Biochemist: The target is a MIP18 family-like domain-containing protein: MTETETTEPETTEPAVKTSDKPKASVEDITEAMKDVVDPELGINVVDLGLLYGVHVDDDRVATLDMTLTSAACPLTDVIEDQTRSALTTGPGGGLVDDIRINWVWIPPWGPDKITDEGRDQLRALGFNV

The starting minibinder is: NSRERRRRIIKGILISYYRIYRYFLRKGKYKKAEKEFRRMMRFAYRRVDDPEFYREVLKEVMQ

The two are predicted to dock like this:
Amino acid sequence: MTETETTEPETTEPAVKTSDKPKASVEDITEAMKDVVDPELGINVVDLGLLYGVHVDDDRVATLDMTLTSAACPLTDVIEDQTRSALTTGPGGGLVDDIRINWVWIPPWGPDKITDEGRDQLRALGFNV
Amino acid sequence: NSRERRRRIIKGILISYYRIYRYFLRKGKYKKAEKEFRRMMRFAYRRVDDPEFYREVLKEVMQ
Repeated sequence: MTETETTEPETTEPAVKTSDKPKASVEDITEAMKDVVDPELGINVVDLGLLYGVHVDDDRVATLDMTLTSAACPLTDVIEDQTRSALTTGPGGGLVDDIRINWVWIPPWGPDKITDEGRDQLRALGFNV
Repeated sequence: NSRERRRRIIKGILISYYRIYRYFLRKGKYKKAEKEFRRMMRFAYRRVDDPEFYREVLKEVMQ
């Protein structure tokens, strides 16, 4: 049985070995981030417009470019905890294996970044938007 | 006490979920209400660091 070497070109390409699991799409990550709530406002970070970017690398690490509604937010640990839970756990072991949050300040956040759904939910909580 | 601070924040998040759920329910927006309820449940049951606390709070919030 000497058929092991017929596919020599594919054996020089370790991409299959380094990524046996499907790479999560930016859309799937963004939808999952709707499970992450800003504890000051009670609304998810996507509908508040706090998620500026999503990047997933080949090592299954998601980098989230995020901002805050308040510069003095002492609650980044809570947002990070929720992000880790939302993206790295679940019935298949999560969308990614690890997360990194890159806190960004440009462009500055303002209320114009809140989605229509976010405004609807803020009204549900008693905010006049 | 950082554990107590964390518990208060988590309870506030669960209350916010439930208030939004009830609001959509009262407005007849049942699909939005269901979506919010499912997110609340995922939040509560994903918390592995103190799962009994989160489930107790969930029961209290939904009474």

Structural biologist: All structures and outcomes here are computed predictions, not measurements.

Biochemist: The first trial is R19K. In the binder's first helix, Arg19 rests against target Leu125 and hydrogen-bonds to its backbone. Would lysine strengthen binding?

Structural biologist: No, predicted binding stays about the same. Lys19 keeps the packing without the hydrogen bond, suggesting that bond adds little.

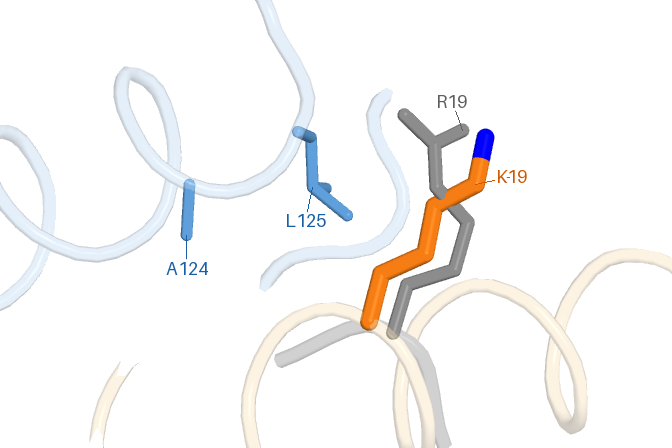
R19K is shown with the old side chain gray, the new one orange, and target Ala124 and Leu125 blue. Only one of the repeated predictions is pictured each time, with dashes for its possible hydrogen bonds; the text goes by what most predictions agree on, which may be fewer bonds.

Biochemist: One turn along, binder Tyr23 lies against target Ala124. Does Y23I weaken or strengthen binding?

Structural biologist: It greatly weakens predicted binding, leaving no reliable bound arrangement. Shorter, branched isoleucine may be unable to replace the ring's broad surface.

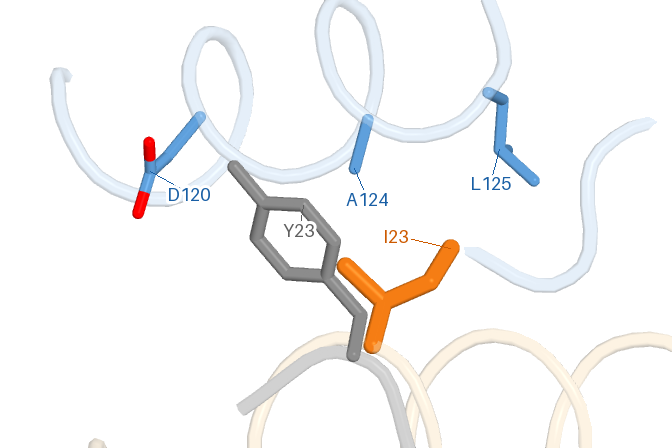
Y23I is shown with target Asp120, Ala124 and Leu125.

Biochemist: In the binder's second helix, Arg47 hydrogen-bonds to target Ser85. Can R47M out-bind the starting design?

Structural biologist: Yes, it is predicted to, and R47M is carried forward. Met47 settles against target Asp81 and Gln82, while binder Arg46 gains packing against target Asp35. Flexible, nonpolar methionine probably suits the carbon portions of its polar neighbours.

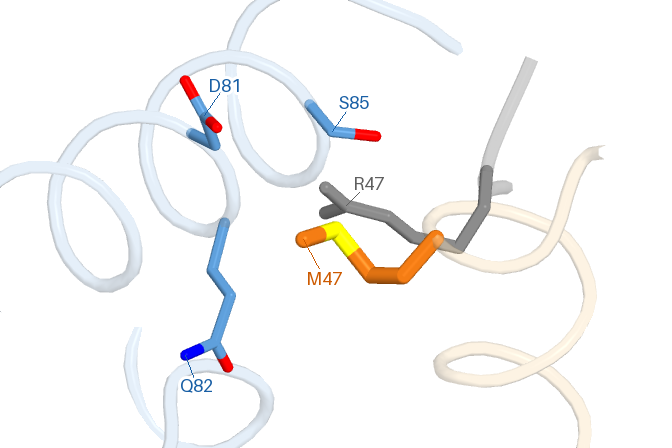
R47M is shown with target Asp81, Gln82 and Ser85.

Biochemist: Binder Ile13, in the first helix, contacts target Val37 and Pro39. Does I13E hold on as well as the best design so far?

Structural biologist: No, its predicted hold is far weaker. Glu13 keeps those contacts and hydrogen-bonds to target Gln82, but binder Ile9 and Arg46 lose some packing. Burying a charge against a nonpolar patch probably costs more than the bond repays.

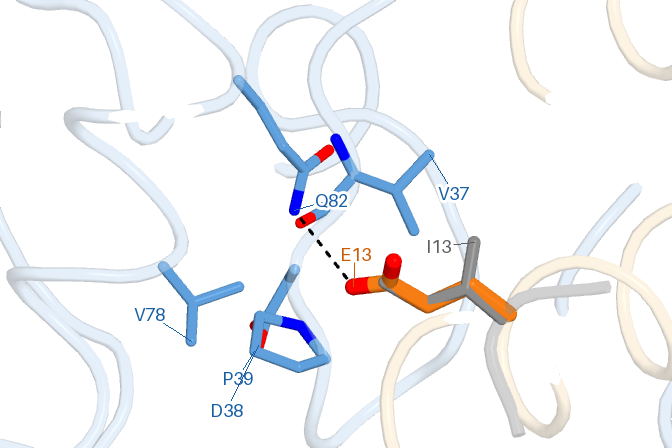
I13E is shown with target Val37, Pro39 and Gln82.

Biochemist: Further along that helix, Ile20 nestles against target Gln121 and Leu125. Does I20Q compromise recognition?

Structural biologist: Yes, severely in the prediction, which yields no trustworthy placement. The site probably needs a nonpolar side chain beside the target's leucine.

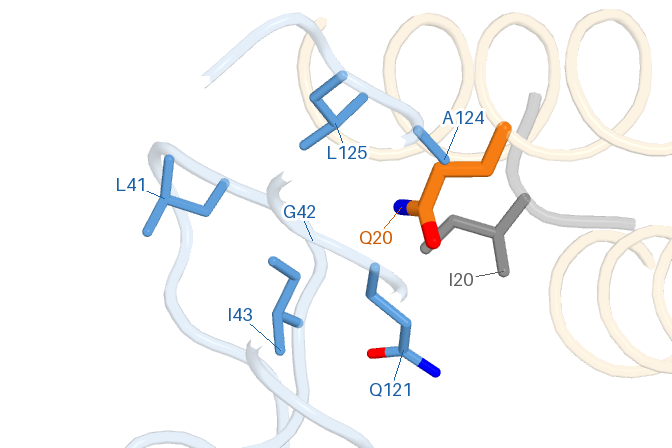
I20Q is shown with target Ile43, Gln121 and Leu125.

Biochemist: Nearby, binder Ser16 touches target Gly42 and Leu125. Would S16L strengthen binding?

Structural biologist: No, it is predicted to weaken instead. Leu16 keeps both partners and binder Ile20 gains contact with target Ala124, but binder Arg39 loses its salt bridge to target Glu31. Extra bulk may shift how the binder sits.

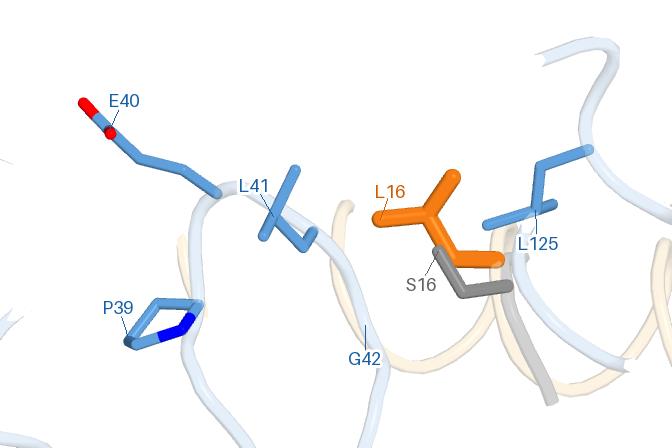
S16L is shown with target Gly42 and Leu125.

Biochemist: That Arg39, in the second helix, pairs with target Glu31 and Asp35 and leans on Lys34. Does R39K weaken or strengthen binding?

Structural biologist: Neither; predicted binding is steady. Lys39 trades those contacts for a hydrogen bond to the backbone of target Lys34, so the salt bridges appear replaceable.

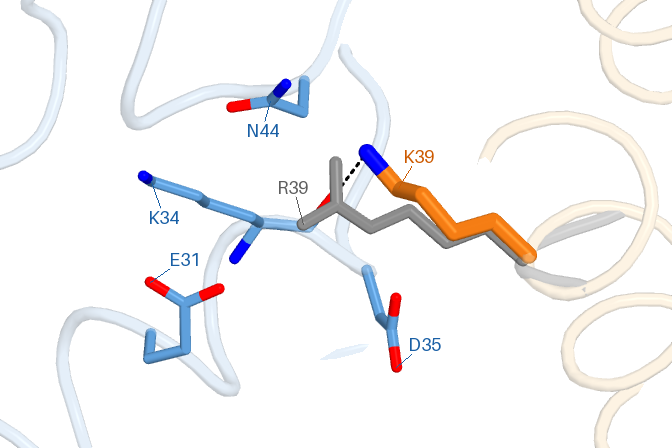
R39K is shown with target Glu31, Lys34 and Asp35.

Biochemist: Early in the binder's first helix, Arg5 forms a salt bridge with target Asp77 and hydrogen-bonds to the Pro74 backbone. Can R5W out-bind the best design so far?

Structural biologist: No, the prediction is a tie. Trp5 lies against target Leu75 instead, perhaps offsetting the lost polar contacts with nonpolar packing.

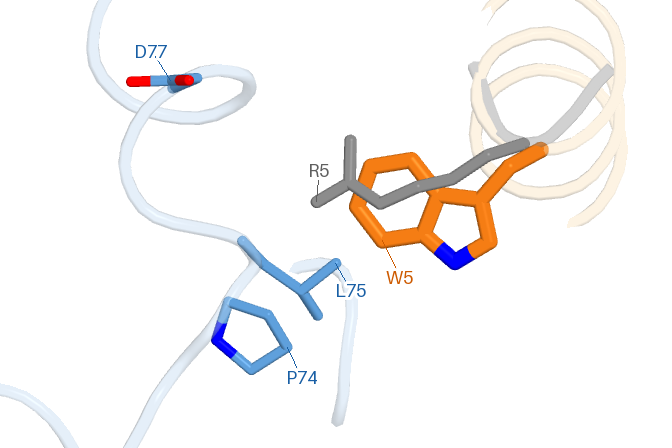
R5W is shown with target Pro74, Leu75 and Asp77.

Biochemist: Late in that helix, Phe24 rests on target Asp120 and Gln121. Does F24N hold on as well?

Structural biologist: Yes, just as well in the model. Asn24 makes no lasting target contact, so the ring seems dispensable.

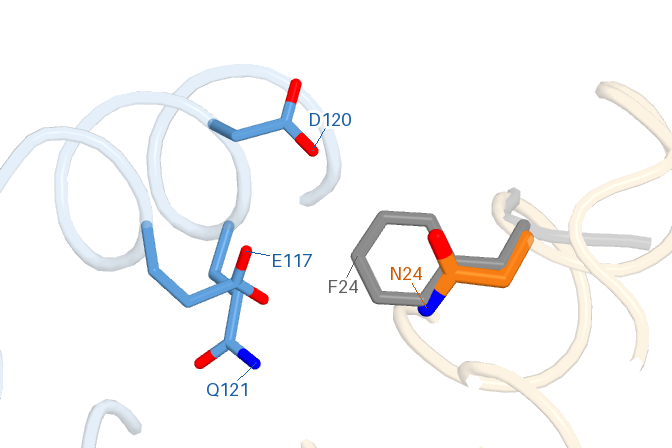
F24N is shown with target Glu117, Asp120 and Gln121.

Biochemist: Next is I20W+F24Y+E36K. Binder Ile20 touches target Gln121 and Leu125, binder Phe24 touches target Asp120 and Gln121, and Glu36, in the binder's second helix, hydrogen-bonds to that same glutamine. Is recognition compromised?

Structural biologist: Yes, predicted recognition suffers. Trp20 adds contacts with target Ile43 and Ala124 and a hydrogen bond to the Gly42 backbone. Tyr24 hydrogen-bonds to target Glu117, while Lys36 only grazes target Gln121. However, binder Ser16 loses its packing and Arg19 its hydrogen bond. Tryptophan may crowd them out, though this trial cannot separate the mutations.

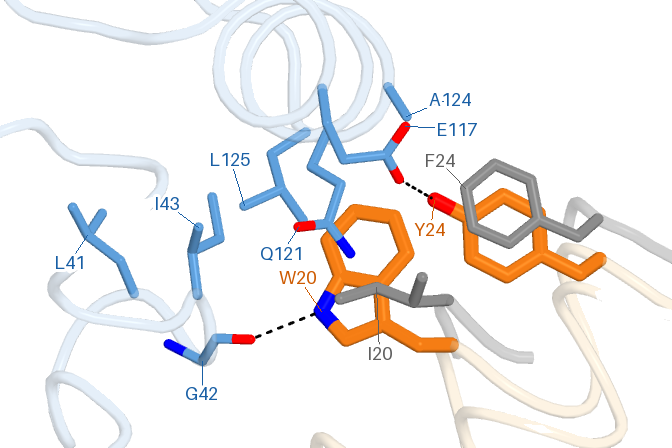
I20W+F24Y is shown with target Gly42, Ile43, Glu117, Gln121 and Leu125.

Biochemist: Consider S16W+F24R+F43N. Binder Ser16 meets target Gly42 and Leu125, binder Phe24 meets target Asp120 and Gln121, and Phe43, in the binder's second helix, meets target Gln82. Would binding get stronger?

Structural biologist: No, it is predicted to weaken sharply, with no dependable bound structure. Crowding at position 16 would fit the leucine result, but any of these mutations could contribute.

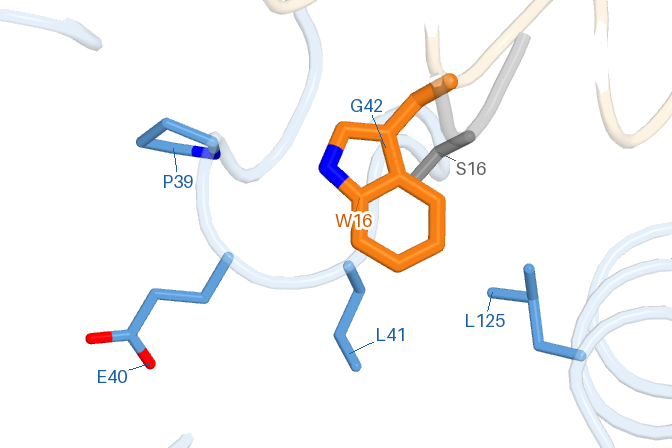
S16W is shown with target Pro39, Gly42 and Leu125.

Biochemist: With Met47 in place, binder Tyr23 still contacts target Ala124. Does Y23I weaken or strengthen binding here?

Structural biologist: Predicted binding again weakens greatly. Ile23 reaches that alanine, and binder Lys35 gains a salt bridge to target Glu117. But target Leu125 loses its packing with binder Ser16 and its hydrogen bond from binder Arg19. Tyrosine may help seat this whole stretch of helix.

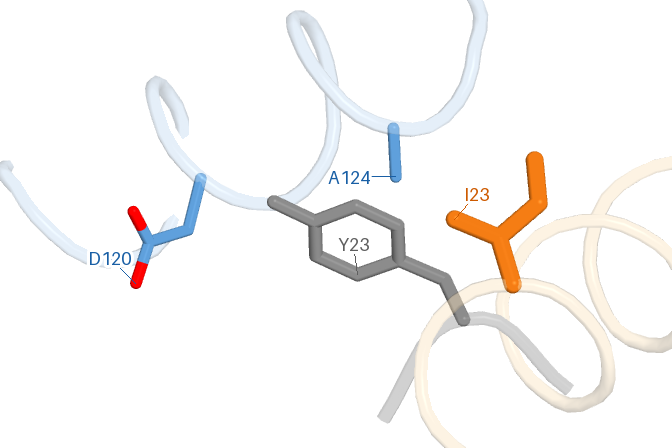
Y23I is shown with target Asp120 and Ala124.

Biochemist: Y17W+R19M+R46N spans the first two helices. Tyr17 touches target Val37, Arg19 holds target Leu125, and Arg46 pairs with target Asp35 while lying along Ser85 and Ala86. Can this variant out-bind the best design so far?

Structural biologist: No, they are predicted to tie. Trp17 contacts target Asp35 and Val37, Met19 packs against target Leu125, and Asn46 merely brushes target Ser85 and Thr89. Binder Arg6 also loses its salt bridge to target Asp81. Gains and losses may cancel.

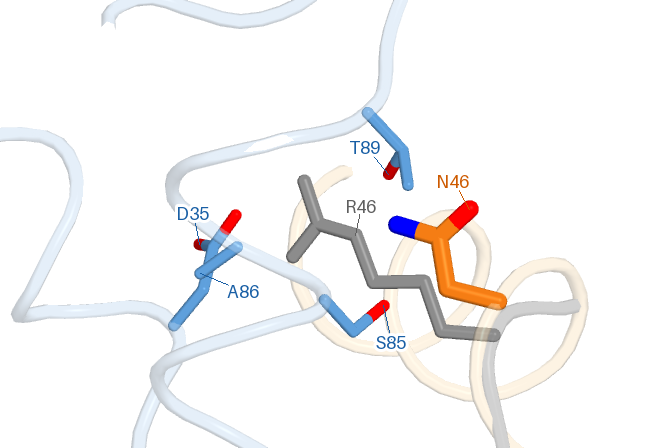
R46N is shown with target Asp35, Ser85, Ala86 and Thr89.

Biochemist: Lys29, in a binder loop, forms a salt bridge with target Asp120. Does K29N hold on as well?

Structural biologist: Yes, its predicted hold is about the same. Asn29 has no consistent target partner; the bridge may be worth little because water competes for both charges.

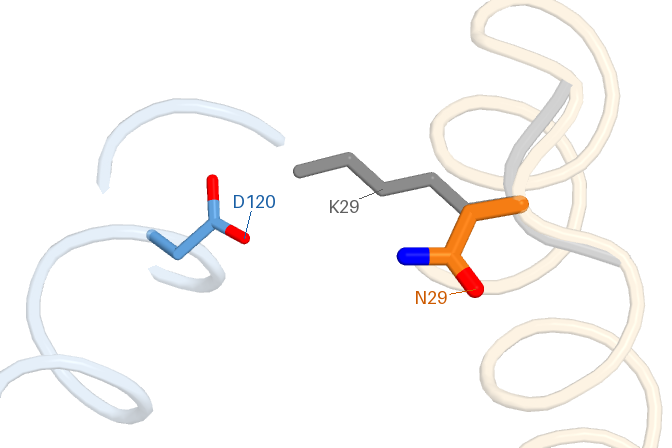
K29N is shown with target Asp120.

Biochemist: Now take R19K+F24Y+E36I. Arg19 grips target Leu125, Phe24 rests on target Asp120 and Gln121, and Glu36 hydrogen-bonds to target Gln121. Is recognition compromised?

Structural biologist: No, predicted recognition improves, and all three mutations are kept. Tyr24 hydrogen-bonds to target Glu117, Asp120 and Gln121, also packing against the last. Lys19 stays against target Leu125, Ile36 hardly reaches target Gln121, and binder Lys32 loses its bridge to target Asp120. Tyrosine's hydroxyl may suit this polar patch, but no single mutation can take the credit.

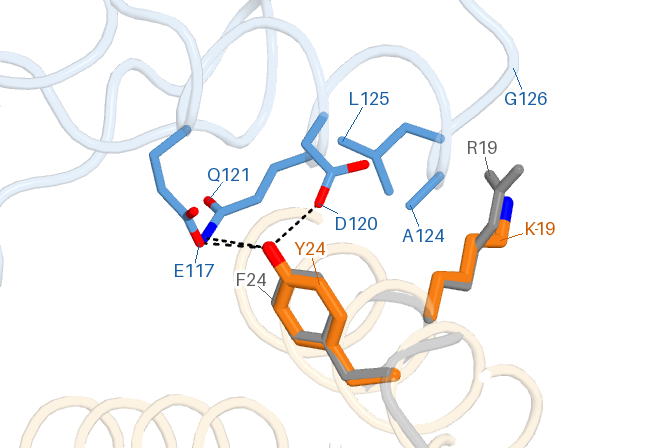
F24Y+R19K is shown with target Glu117, Asp120, Gln121 and Leu125.

Biochemist: Y24L replaces that tyrosine, with its bonds to target Glu117, Asp120 and Gln121. Would binding get stronger?

Structural biologist: No, modelled binding stays about level. Leu24 only skims target Asp120, which argues against those hydrogen bonds alone explaining the previous gain. Tyr24 stays.

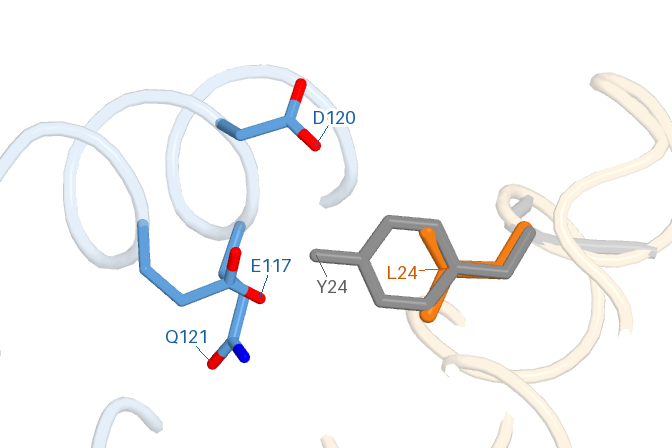
Y24L is shown with target Glu117, Asp120 and Gln121.

Biochemist: Tyr54, in the binder's third helix, makes no persistent target contact. Does Y54R weaken or strengthen binding?

Structural biologist: It strengthens predicted binding and is carried forward. Arg54 has no regular target partner either, so the contacts do not explain the gain.

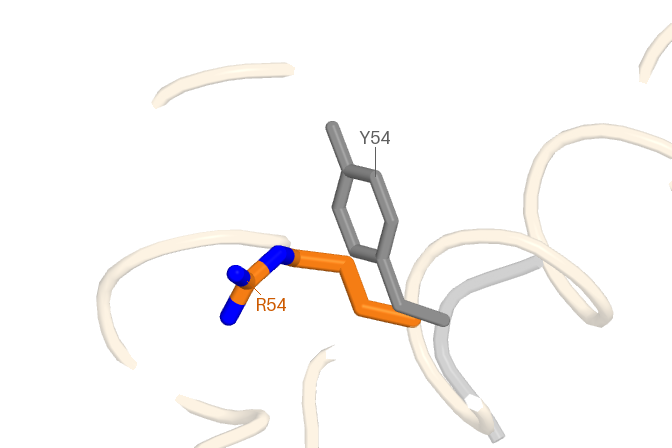
Y54R is shown with no target residue close enough to draw.

Biochemist: In the binder's second helix, Lys32 lies against target Glu117 and forms a salt bridge with it. Can K32R out-bind the best design so far?

Structural biologist: No, it ties in the prediction, so lysine stays. Arg32 pairs with target Asp120 instead, apparently an even exchange of acidic partners.

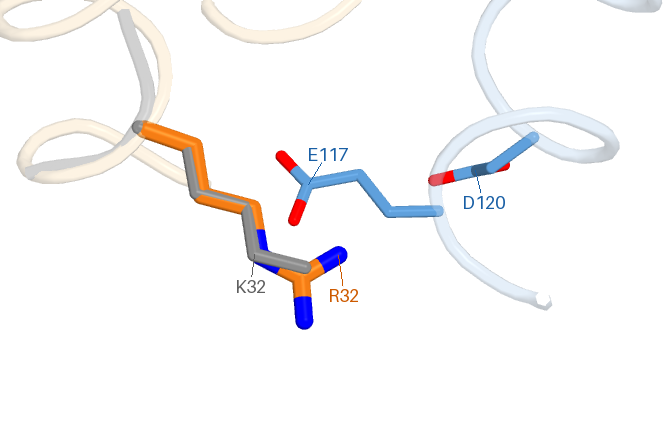
K32R is shown with target Glu117 and Asp120.

Biochemist: Which design is best overall?

Structural biologist: R19K+F24Y+E36I+R47M+Y54R, which is predicted to bind far better than the start. Its sequence is: NSRERRRRIIKGILISYYKIYRYYLRKGKYKKAEKIFRRMMRFAYRMVDDPEFRREVLKEVMQ

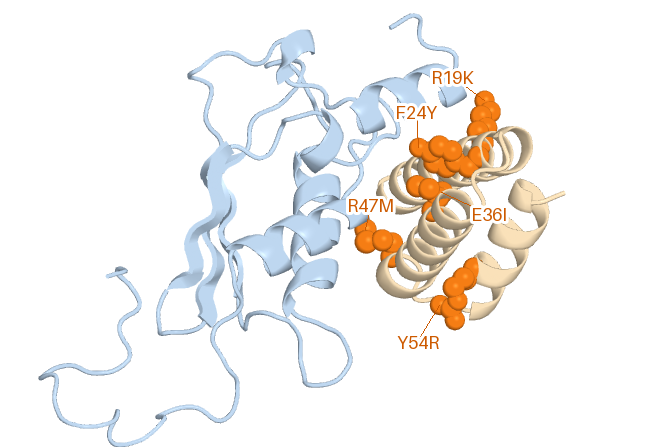
The final complex is shown with the target pale blue, the binder pale orange, and side chains that differ from the start as orange spheres.

Biochemist: What does this target want from a binder?

Structural biologist: The predictions favor a closely fitting first helix: nonpolar Ile13 against target Val37 and Pro39, small Ser16 beside target Gly42, nonpolar Ile20 against target Gln121 and Leu125, and aromatic Tyr23 over target Ala124. They also favor methionine at binder position 47, against target Asp81 and Gln82, arginine at 54 for unclear reasons, and binder Lys19, Tyr24 and Ile36 as a set.

Basic binder residues meet the target's acids, but individual salt bridges from positions 5, 29, 32 and 39 appear replaceable, and position 24 tolerates varied side chains. The changes to avoid, by these predictions, are negative charge at 13, extra bulk at 16, a polar side chain at 20, and trading the ring at 23 for a short, branched one.